Substitutions in a minibinder against a trehalase-like N-terminal domain

The target is a trehalase-like N-terminal domain-containing protein from Bacteroidales.

Target sequence: MDNLDYGVVGNCKTAALISKEGSIDWLCFPVFDSPSVFSKLLDNDKGGSFSFIVSDGYRITQNYFKETNILGTRFASDEGVFEVLDFMPRYKTREDEYYIPSEIYRYVRLIEGKPRFRINYTPVMCII

Starting design, a 63-residue minibinder: MKIEIDNFSAAYILIVDENGDLHVFIIISKKSLKLGINGKKLSPKKQKEIKKTIEKFLEEIER

Backbone model:
Amino acid sequence: MDNLDYGVVGNCKTAALISKEGSIDWLCFPVFDSPSVFSKLLDNDKGGSFSFIVSDGYRITQNYFKETNILGTRFASDEGVFEVLDFMPRYKTREDEYYIPSEIYRYVRLIEGKPRFRINYTPVMCII
Amino acid sequence: MKIEIDNFSAAYILIVDENGDLHVFIIISKKSLKLGINGKKLSPKKQKEIKKTIEKFLEEIER
């Protein structure tokens, strides 16, 4: 399957594009008009990404949680299962006000067994 | 940079902008690991806020 089937996780200020394998391949941070931090979407070799590396025995599925902006990427194998929840928080402070911090969460939770993974963190801005 | 993780119950990864600097914090079960360009560490207060935020979002997905 060769298309741009990316999940989107965002707040009102920016958004991250997340591949079917749970890799952040595009992000301008903290706002849309900032320089990109990850841009593998446009430059596969040097663009940078934030990804989870698993062995060949893992099957990866991805879905939004019902009626939420929380993206779940599930990594399942014979040795175990874990899930990555991606979201950008916003907090209601008053009836008509929100606090929208410049924060992205990647929460990894154990589902069963003893899964293993490696984190690849390769931002484009560290290559200056 | 690559970090291998096994034998965990949970891991928390926070990407935050702080005064124009990007900070990435990784918290694995019992210990925090900070990745960033200026070397700052998470305060205990911020760690509590992170856990509360995650708990709130976990409750939301269970509805």

All structures and binding effects described here are computed predictions, not experimental measurements.

1. With K46->S, F57->L and L58->S in place, the binder is predicted to underperform the baseline, which stays the starting design. All three lie in the binder's helix, where K46 forms a salt bridge with target E103, F57 rests against target I70, F87 and P89, and L58 meets target Y107. The variant cannot be placed reliably. Losing a charge pair and hydrophobic bulk is a plausible cause, though their shares are unknown.

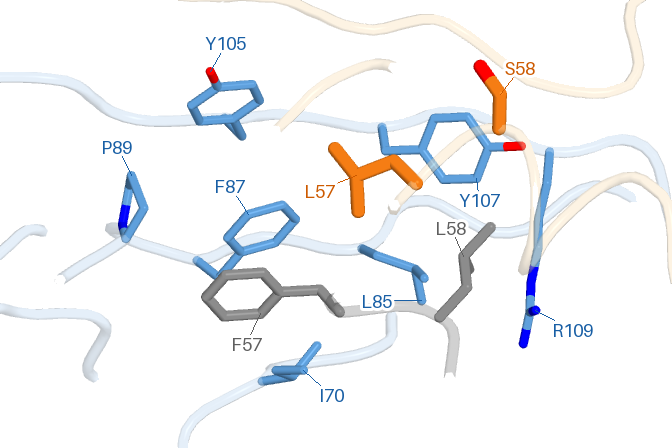
F57->L and L58->S laid onto the earlier pose near target I70, F87, P89 and Y107, with old side chains gray, new ones orange and target residues blue. In every panel, a dashed line is a polar contact in that particular model; the description keeps to bonds found in a majority of the models.

2. The binder bearing E4->D and E60->H is expected to stick to the target about as well as the baseline. In the first strand, the shorter D4 keeps its contact with target R118 and adds a salt bridge, while the helix's H60 touches target T68 as E60 did. The backbone hydrogen bond from binder I5 to target F117 is lost, perhaps offsetting the gain. Neither substitution is kept.

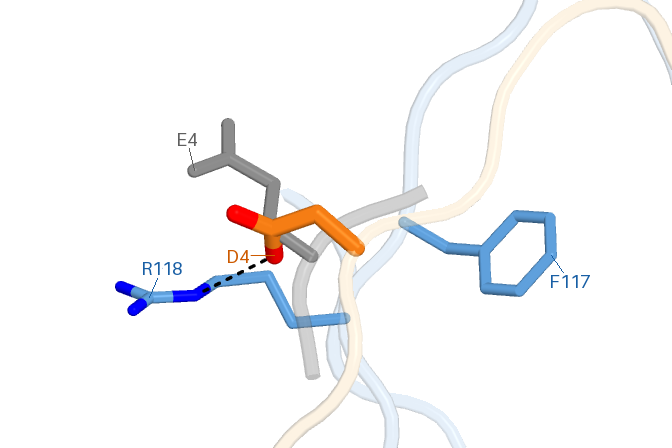
E4->D beside target F117 and R118.

3. The next variant carries I5->L and F57->D; its modelled binding drops, and it is set aside. In the baseline, binder I5 pairs its backbone with target F117 and leans on F117 and I119. No dependable pose emerges for the variant. Leucine is a mild change, whereas aspartate brings a charge to the hydrophobic site of F57 and is the likelier culprit.

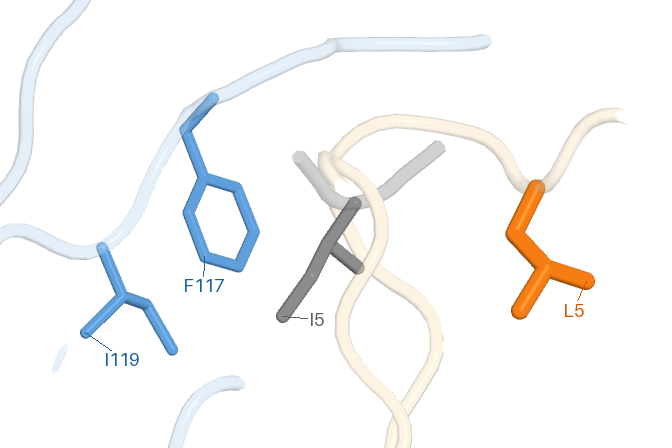
I5->L laid onto the earlier pose, with target F117 and I119.

4. The complex with the L14->Y, I54->Y and F57->E variant is predicted to be far less tight than the baseline complex. Binder L14, in the second strand, originally touches target E103 and Y105, and the helix's I54 touches target Y105 and Y107. Two bulky rings may crowd this surface while glutamate removes the hydrophobic contact at 57, but the pose is too uncertain to tell. The baseline stands.

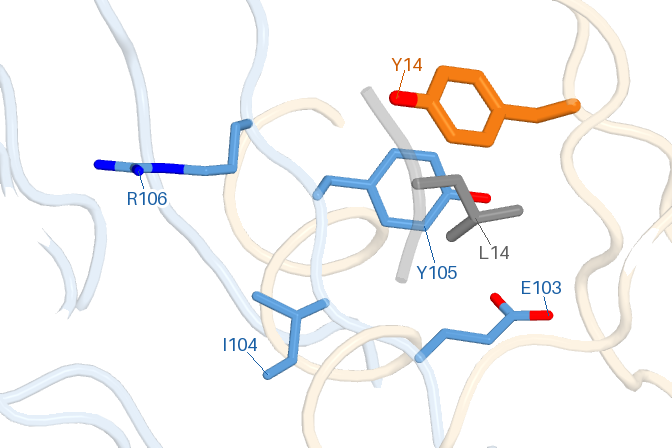
L14->Y laid onto the earlier pose, with target residues E103 to R106.

5. The I5->R, I37->L and L58->N variant has a much lower computed affinity than the baseline and is discarded. Binder I37, in the fourth strand, has no stable target contact to lose. The other substitutions put polar groups where hydrocarbon met target F117, I119 and Y107, which may explain why no convincing complex forms.

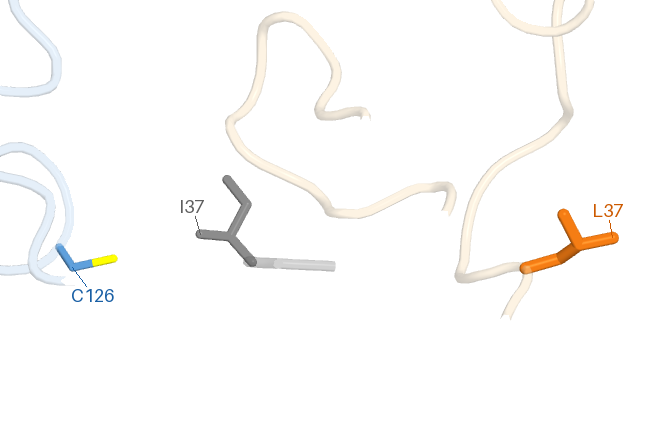
I37->L laid onto the earlier pose, near target C126.

6. The model suggests that I13->V with F57->W leaves recognition of the target about the same. W57 keeps the contacts with target I70, F87 and P89, so this site appears to accept a larger ring. In the second strand, binder I13 lay against target F50, F52 and R106 and shared a backbone hydrogen bond with R106; V13 touches only target Y105. The contacts do not explain why this costs so little. The baseline is unchanged.

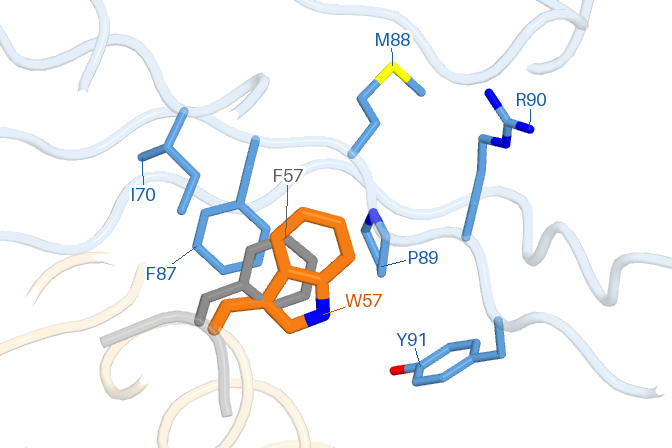
F57->W among target I70, F87, P89 and Y91.

7. With F8->I in place, the binder roughly matches the baseline in the prediction and does not replace it. Binder F8 reaches from a loop to target F82, V108, L110, P115 and F117, whereas I8 finds no lasting partner. Backbone bonds from binder M1 and I3 to target Y121 and I119 also disappear. Despite its many neighbours, the ring seems dispensable.

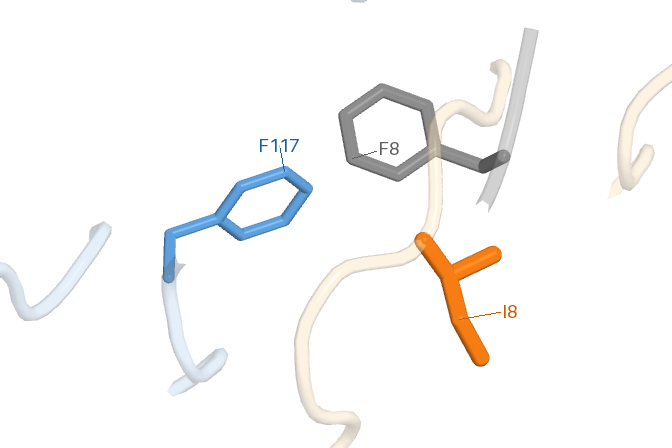
F8->I near target F117, with the old binder laid onto the new pose.

8. The binder bearing E4->D and F57->Y is predicted to stick far better than the baseline and takes its place. D4 forms a salt bridge with target R118. Y57 retains target I70, F87 and P89, adds Y91, and hydrogen-bonds to the backbone of target R90. Since E4->D brought no net gain in variant 2, tyrosine may matter more, although neither is tested alone. The second strand also sits differently in this baseline: binder Y12, V16 and E18 pair with target V108, I104 and S102, in place of A11, I15 and D17.

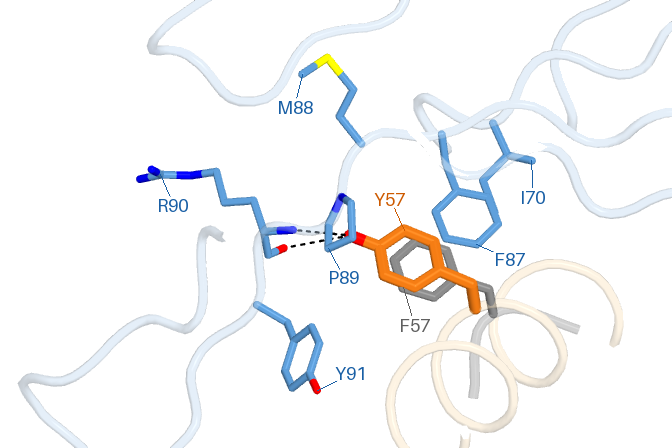
F57->Y among target I70, F87, P89, R90 and Y91.

9. E18->K is tried next; binding drops, per the model, and it is not retained. Binder E18, in the loop after the second strand, touches target F29 and S102 and makes a backbone hydrogen bond to S102. K18 holds neither contact, and the binder shifts so that its Y12 pairs with target R106. The glutamate may help to fix the strand's register.

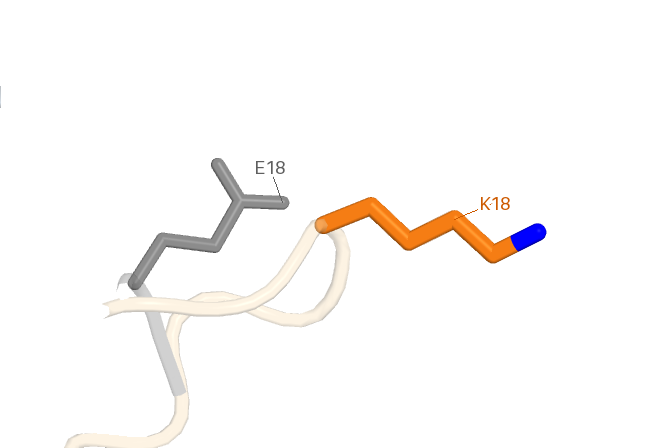
E18->K, with the old binder laid onto the new pose and no target residue close enough to draw.

10. The I3->L and I37->L variant forms a complex computed to be less tight than the baseline's, and is dropped. L37 gains a contact with target Y121, but the pose moves: position 3 loses its backbone bond to target I119, binder M1 leaves target Y121, and binder D4 leaves target R118. Isoleucine favors strand geometry more than leucine does, which could account for the first strand's detachment.

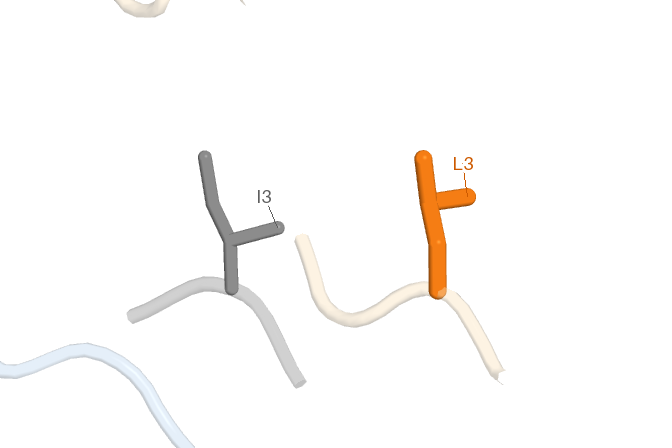
I3->L, with the old binder laid onto the new pose and no target residue within drawing range.

11. The predicted affinity of the I15->L and E18->K variant is lower than that of the baseline, which stays. Binder I15 rested on target E103 and Y105, while L15 only grazes target F29, S102 and E103. K18 again loses its hold, and the backbone bond from binder Y12 to target V108 goes too. Because E18->K is unfavorable alone, the leucine need not be responsible.

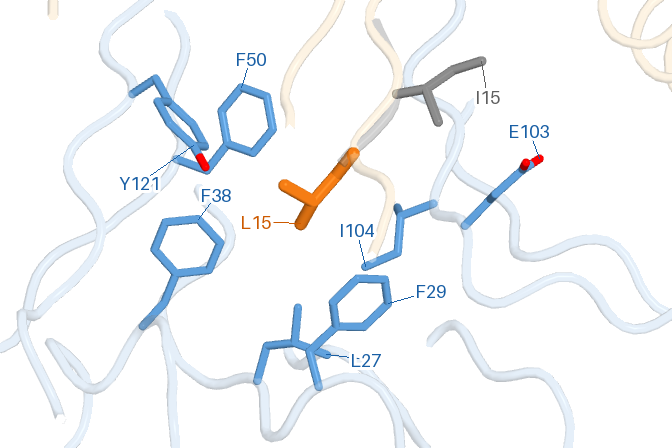
I15->L with target F29, F50, E103 and I104.

12. The model suggests that A11->P enhances recognition of the target, and this variant becomes the baseline. Binder A11, in the loop leading into the second strand, touches target Y107 and R109; P11 keeps only Y107. Added contact therefore cannot explain the gain. Proline restricts the backbone and may hold the loop in a shape suited to binding.

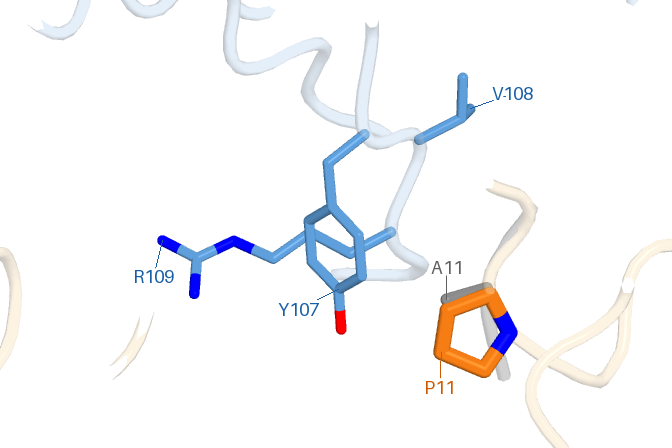
A11->P beside target Y107, V108 and R109.

13. With I15->Q, G20->L and K52->L in place, the binder is predicted to fall far short of the baseline and is rejected. The pose shifts, and Q15 loses target E103 and Y105. Binder G20, in the third strand, had a backbone hydrogen bond to target Y121, whereas L20 merely brushes target V37. The helix's position 52 gives up only a faint contact with target Y91. Replacing glycine may disrupt the local backbone, but the effects are not separated.

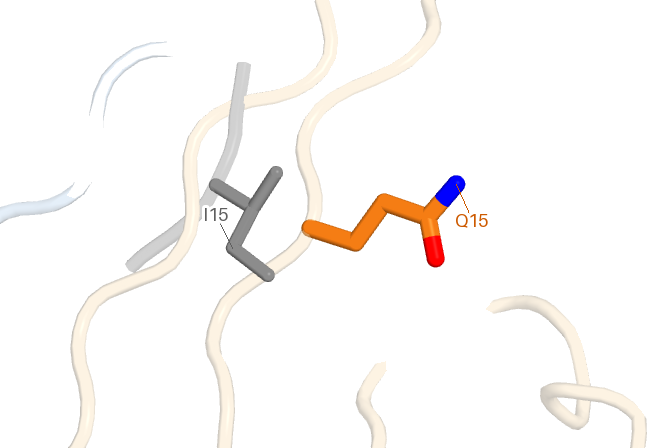
I15->Q, with the old binder laid onto the new pose and no target residue near enough to show.

14. The binder bearing T53->E is expected to stick less well than the baseline, so threonine stays. Both residues lie against target P89, Y91 and Y105, but glutamate exchanges a hydrogen bond to Y91 for one to the backbone of target R90. Further along the helix, binder K46 and E49 lose their hydrogen bonds to target Y99. A longer, charged side chain may sit poorly among these rings and disturb the helix.

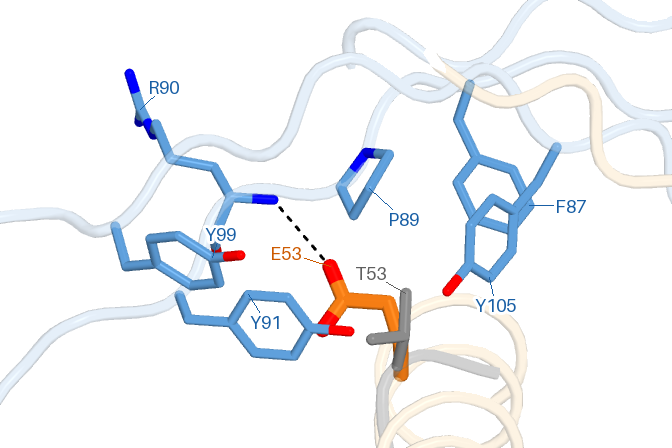
T53->E among target P89, R90, Y91, Y99 and Y105.

15. The next substitution is K2->R; modelled binding holds steady, and the baseline is kept. Both side chains lie along target R118 from the first strand. Arginine loses the hydrogen bond to target N120 and brings its positive charge close to R118, apparently at little cost.

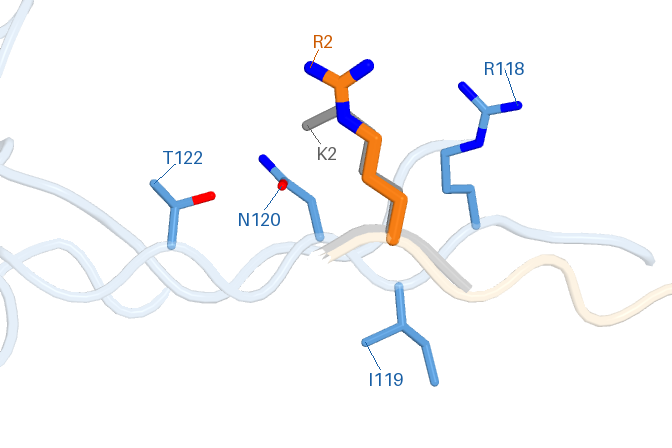
K2->R beside target R118 and N120.

16. The complex with the D4->F and V16->L variant is predicted to be less tight than the baseline complex, which stands. F4 still touches target R118 but cannot form the salt bridge. In the second strand, L16 keeps target F38, I104 and Y121 and the backbone bond to I104, but trades target F50 for F29. Either the lost charge pair or the altered fit could be responsible.

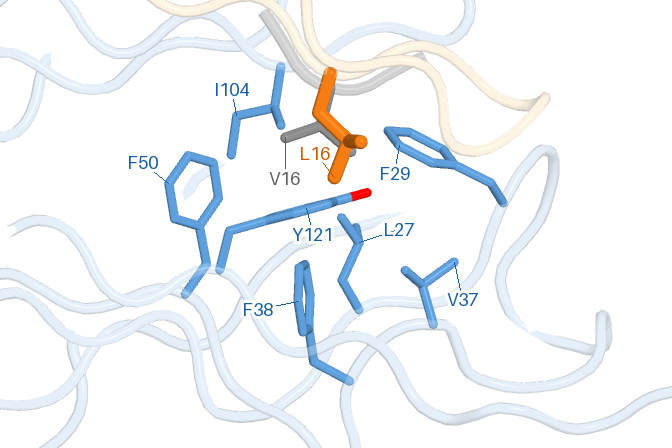
V16->L among target F29, F38, F50, I104 and Y121.

17. The F8->L, I15->Q and Y57->F variant has a higher computed affinity than the baseline and replaces it. Of the former ring's partners, L8 keeps only target L110 and F117. Q15 remains against target Y105 and gains a hydrogen bond to E103, so glutamine need not have caused the decline in variant 13. F57 gives up target P89, Y91 and the bond to R90, keeps I70 and F87, and reaches L85 and Y107. No single substitution can be credited, but the tyrosine hydroxyl is evidently not essential.

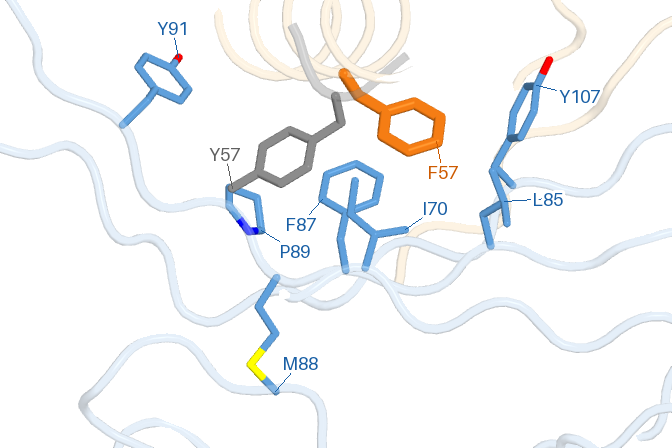
Y57->F among target I70, L85, F87, P89, Y91 and Y107.

18. The model suggests that G20->I severely hinders recognition of the target, and glycine is retained. Binder G20 hydrogen-bonds through its backbone to target Y121, while the variant has no trustworthy pose. Together with variant 13, this suggests that the position lacks room for a large side chain or needs glycine's backbone freedom.

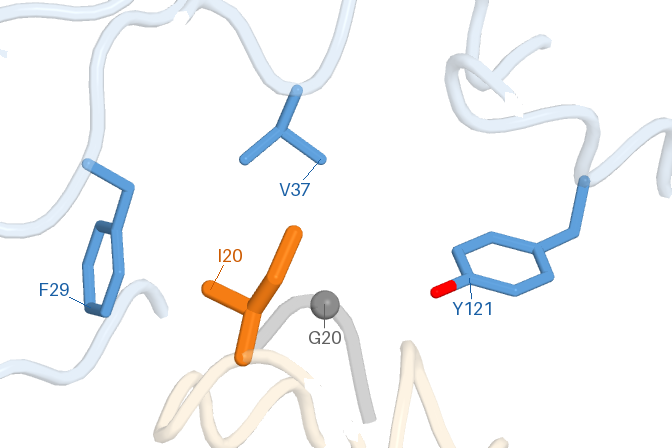
G20->I near target F29, V37 and Y121.

19. With D4->E and L22->K in place, the binder is predicted to underperform the baseline and is not adopted. The longer E4 scarcely reaches target R118, losing the salt bridge, and binder K2 now sits near that like charge. In the third strand, K22 touches target F50 and Y121 as L22 did, but brings a charge to an aromatic surface. Both changes could contribute.

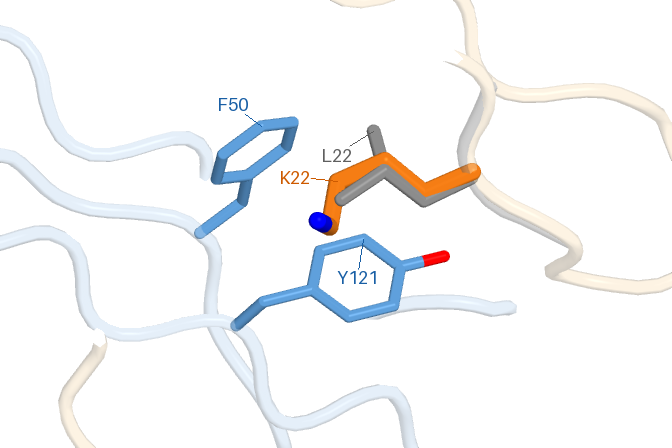
L22->K beside target F50 and Y121.

The best design overall is variant 17, predicted to bind far better than the start and with a confidently modelled interface. It carries E4->D, F8->L, A11->P and I15->Q, with position 57 back at phenylalanine.

Final design: MKIDIDNLSAPYILQVDENGDLHVFIIISKKSLKLGINGKKLSPKKQKEIKKTIEKFLEEIER

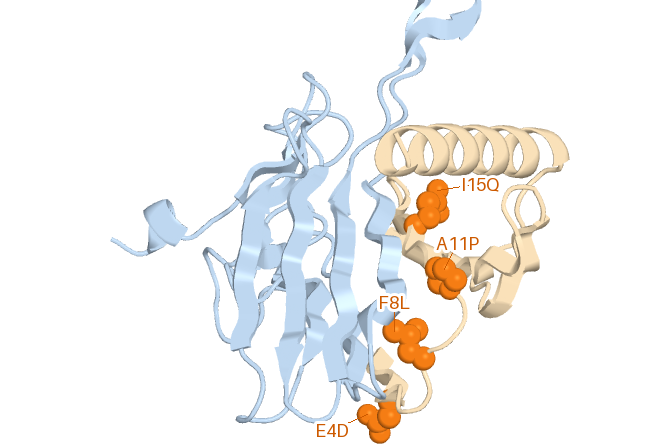
The final complex, with the target pale blue, the binder pale orange and side chains that differ from the start as orange spheres.

The predictions favor a binder that pairs with two target strands and lays a helix across the neighbouring hydrophobic surface. Binder M1, I3 and I5 make backbone bonds to target Y121, I119 and F117, while binder Y12, L14, V16 and E18 do so with target V108, R106, I104 and S102. Hydrophobic side chains at binder positions 14, 16 and 22 cover target F50. On the helix, the models favor an aromatic ring at 57 against target I70 and F87, a small uncharged residue at 53, and hydrophobic residues at 50, 54, 58 and 61 around target Y105 and Y107.

The clearest single-position preferences in the binder are proline at 11, glycine at 20, glutamate over lysine at 18 and threonine over glutamate at 53. Aspartate at 4 suits target R118 and glutamine at 15 suits target E103, although both were tested only alongside other changes. Positions 2 and 8 appear more tolerant. The predictions argue against bulk at 20, charges on the hydrophobic contact surfaces, and substitutions that unsettle the strand pairing.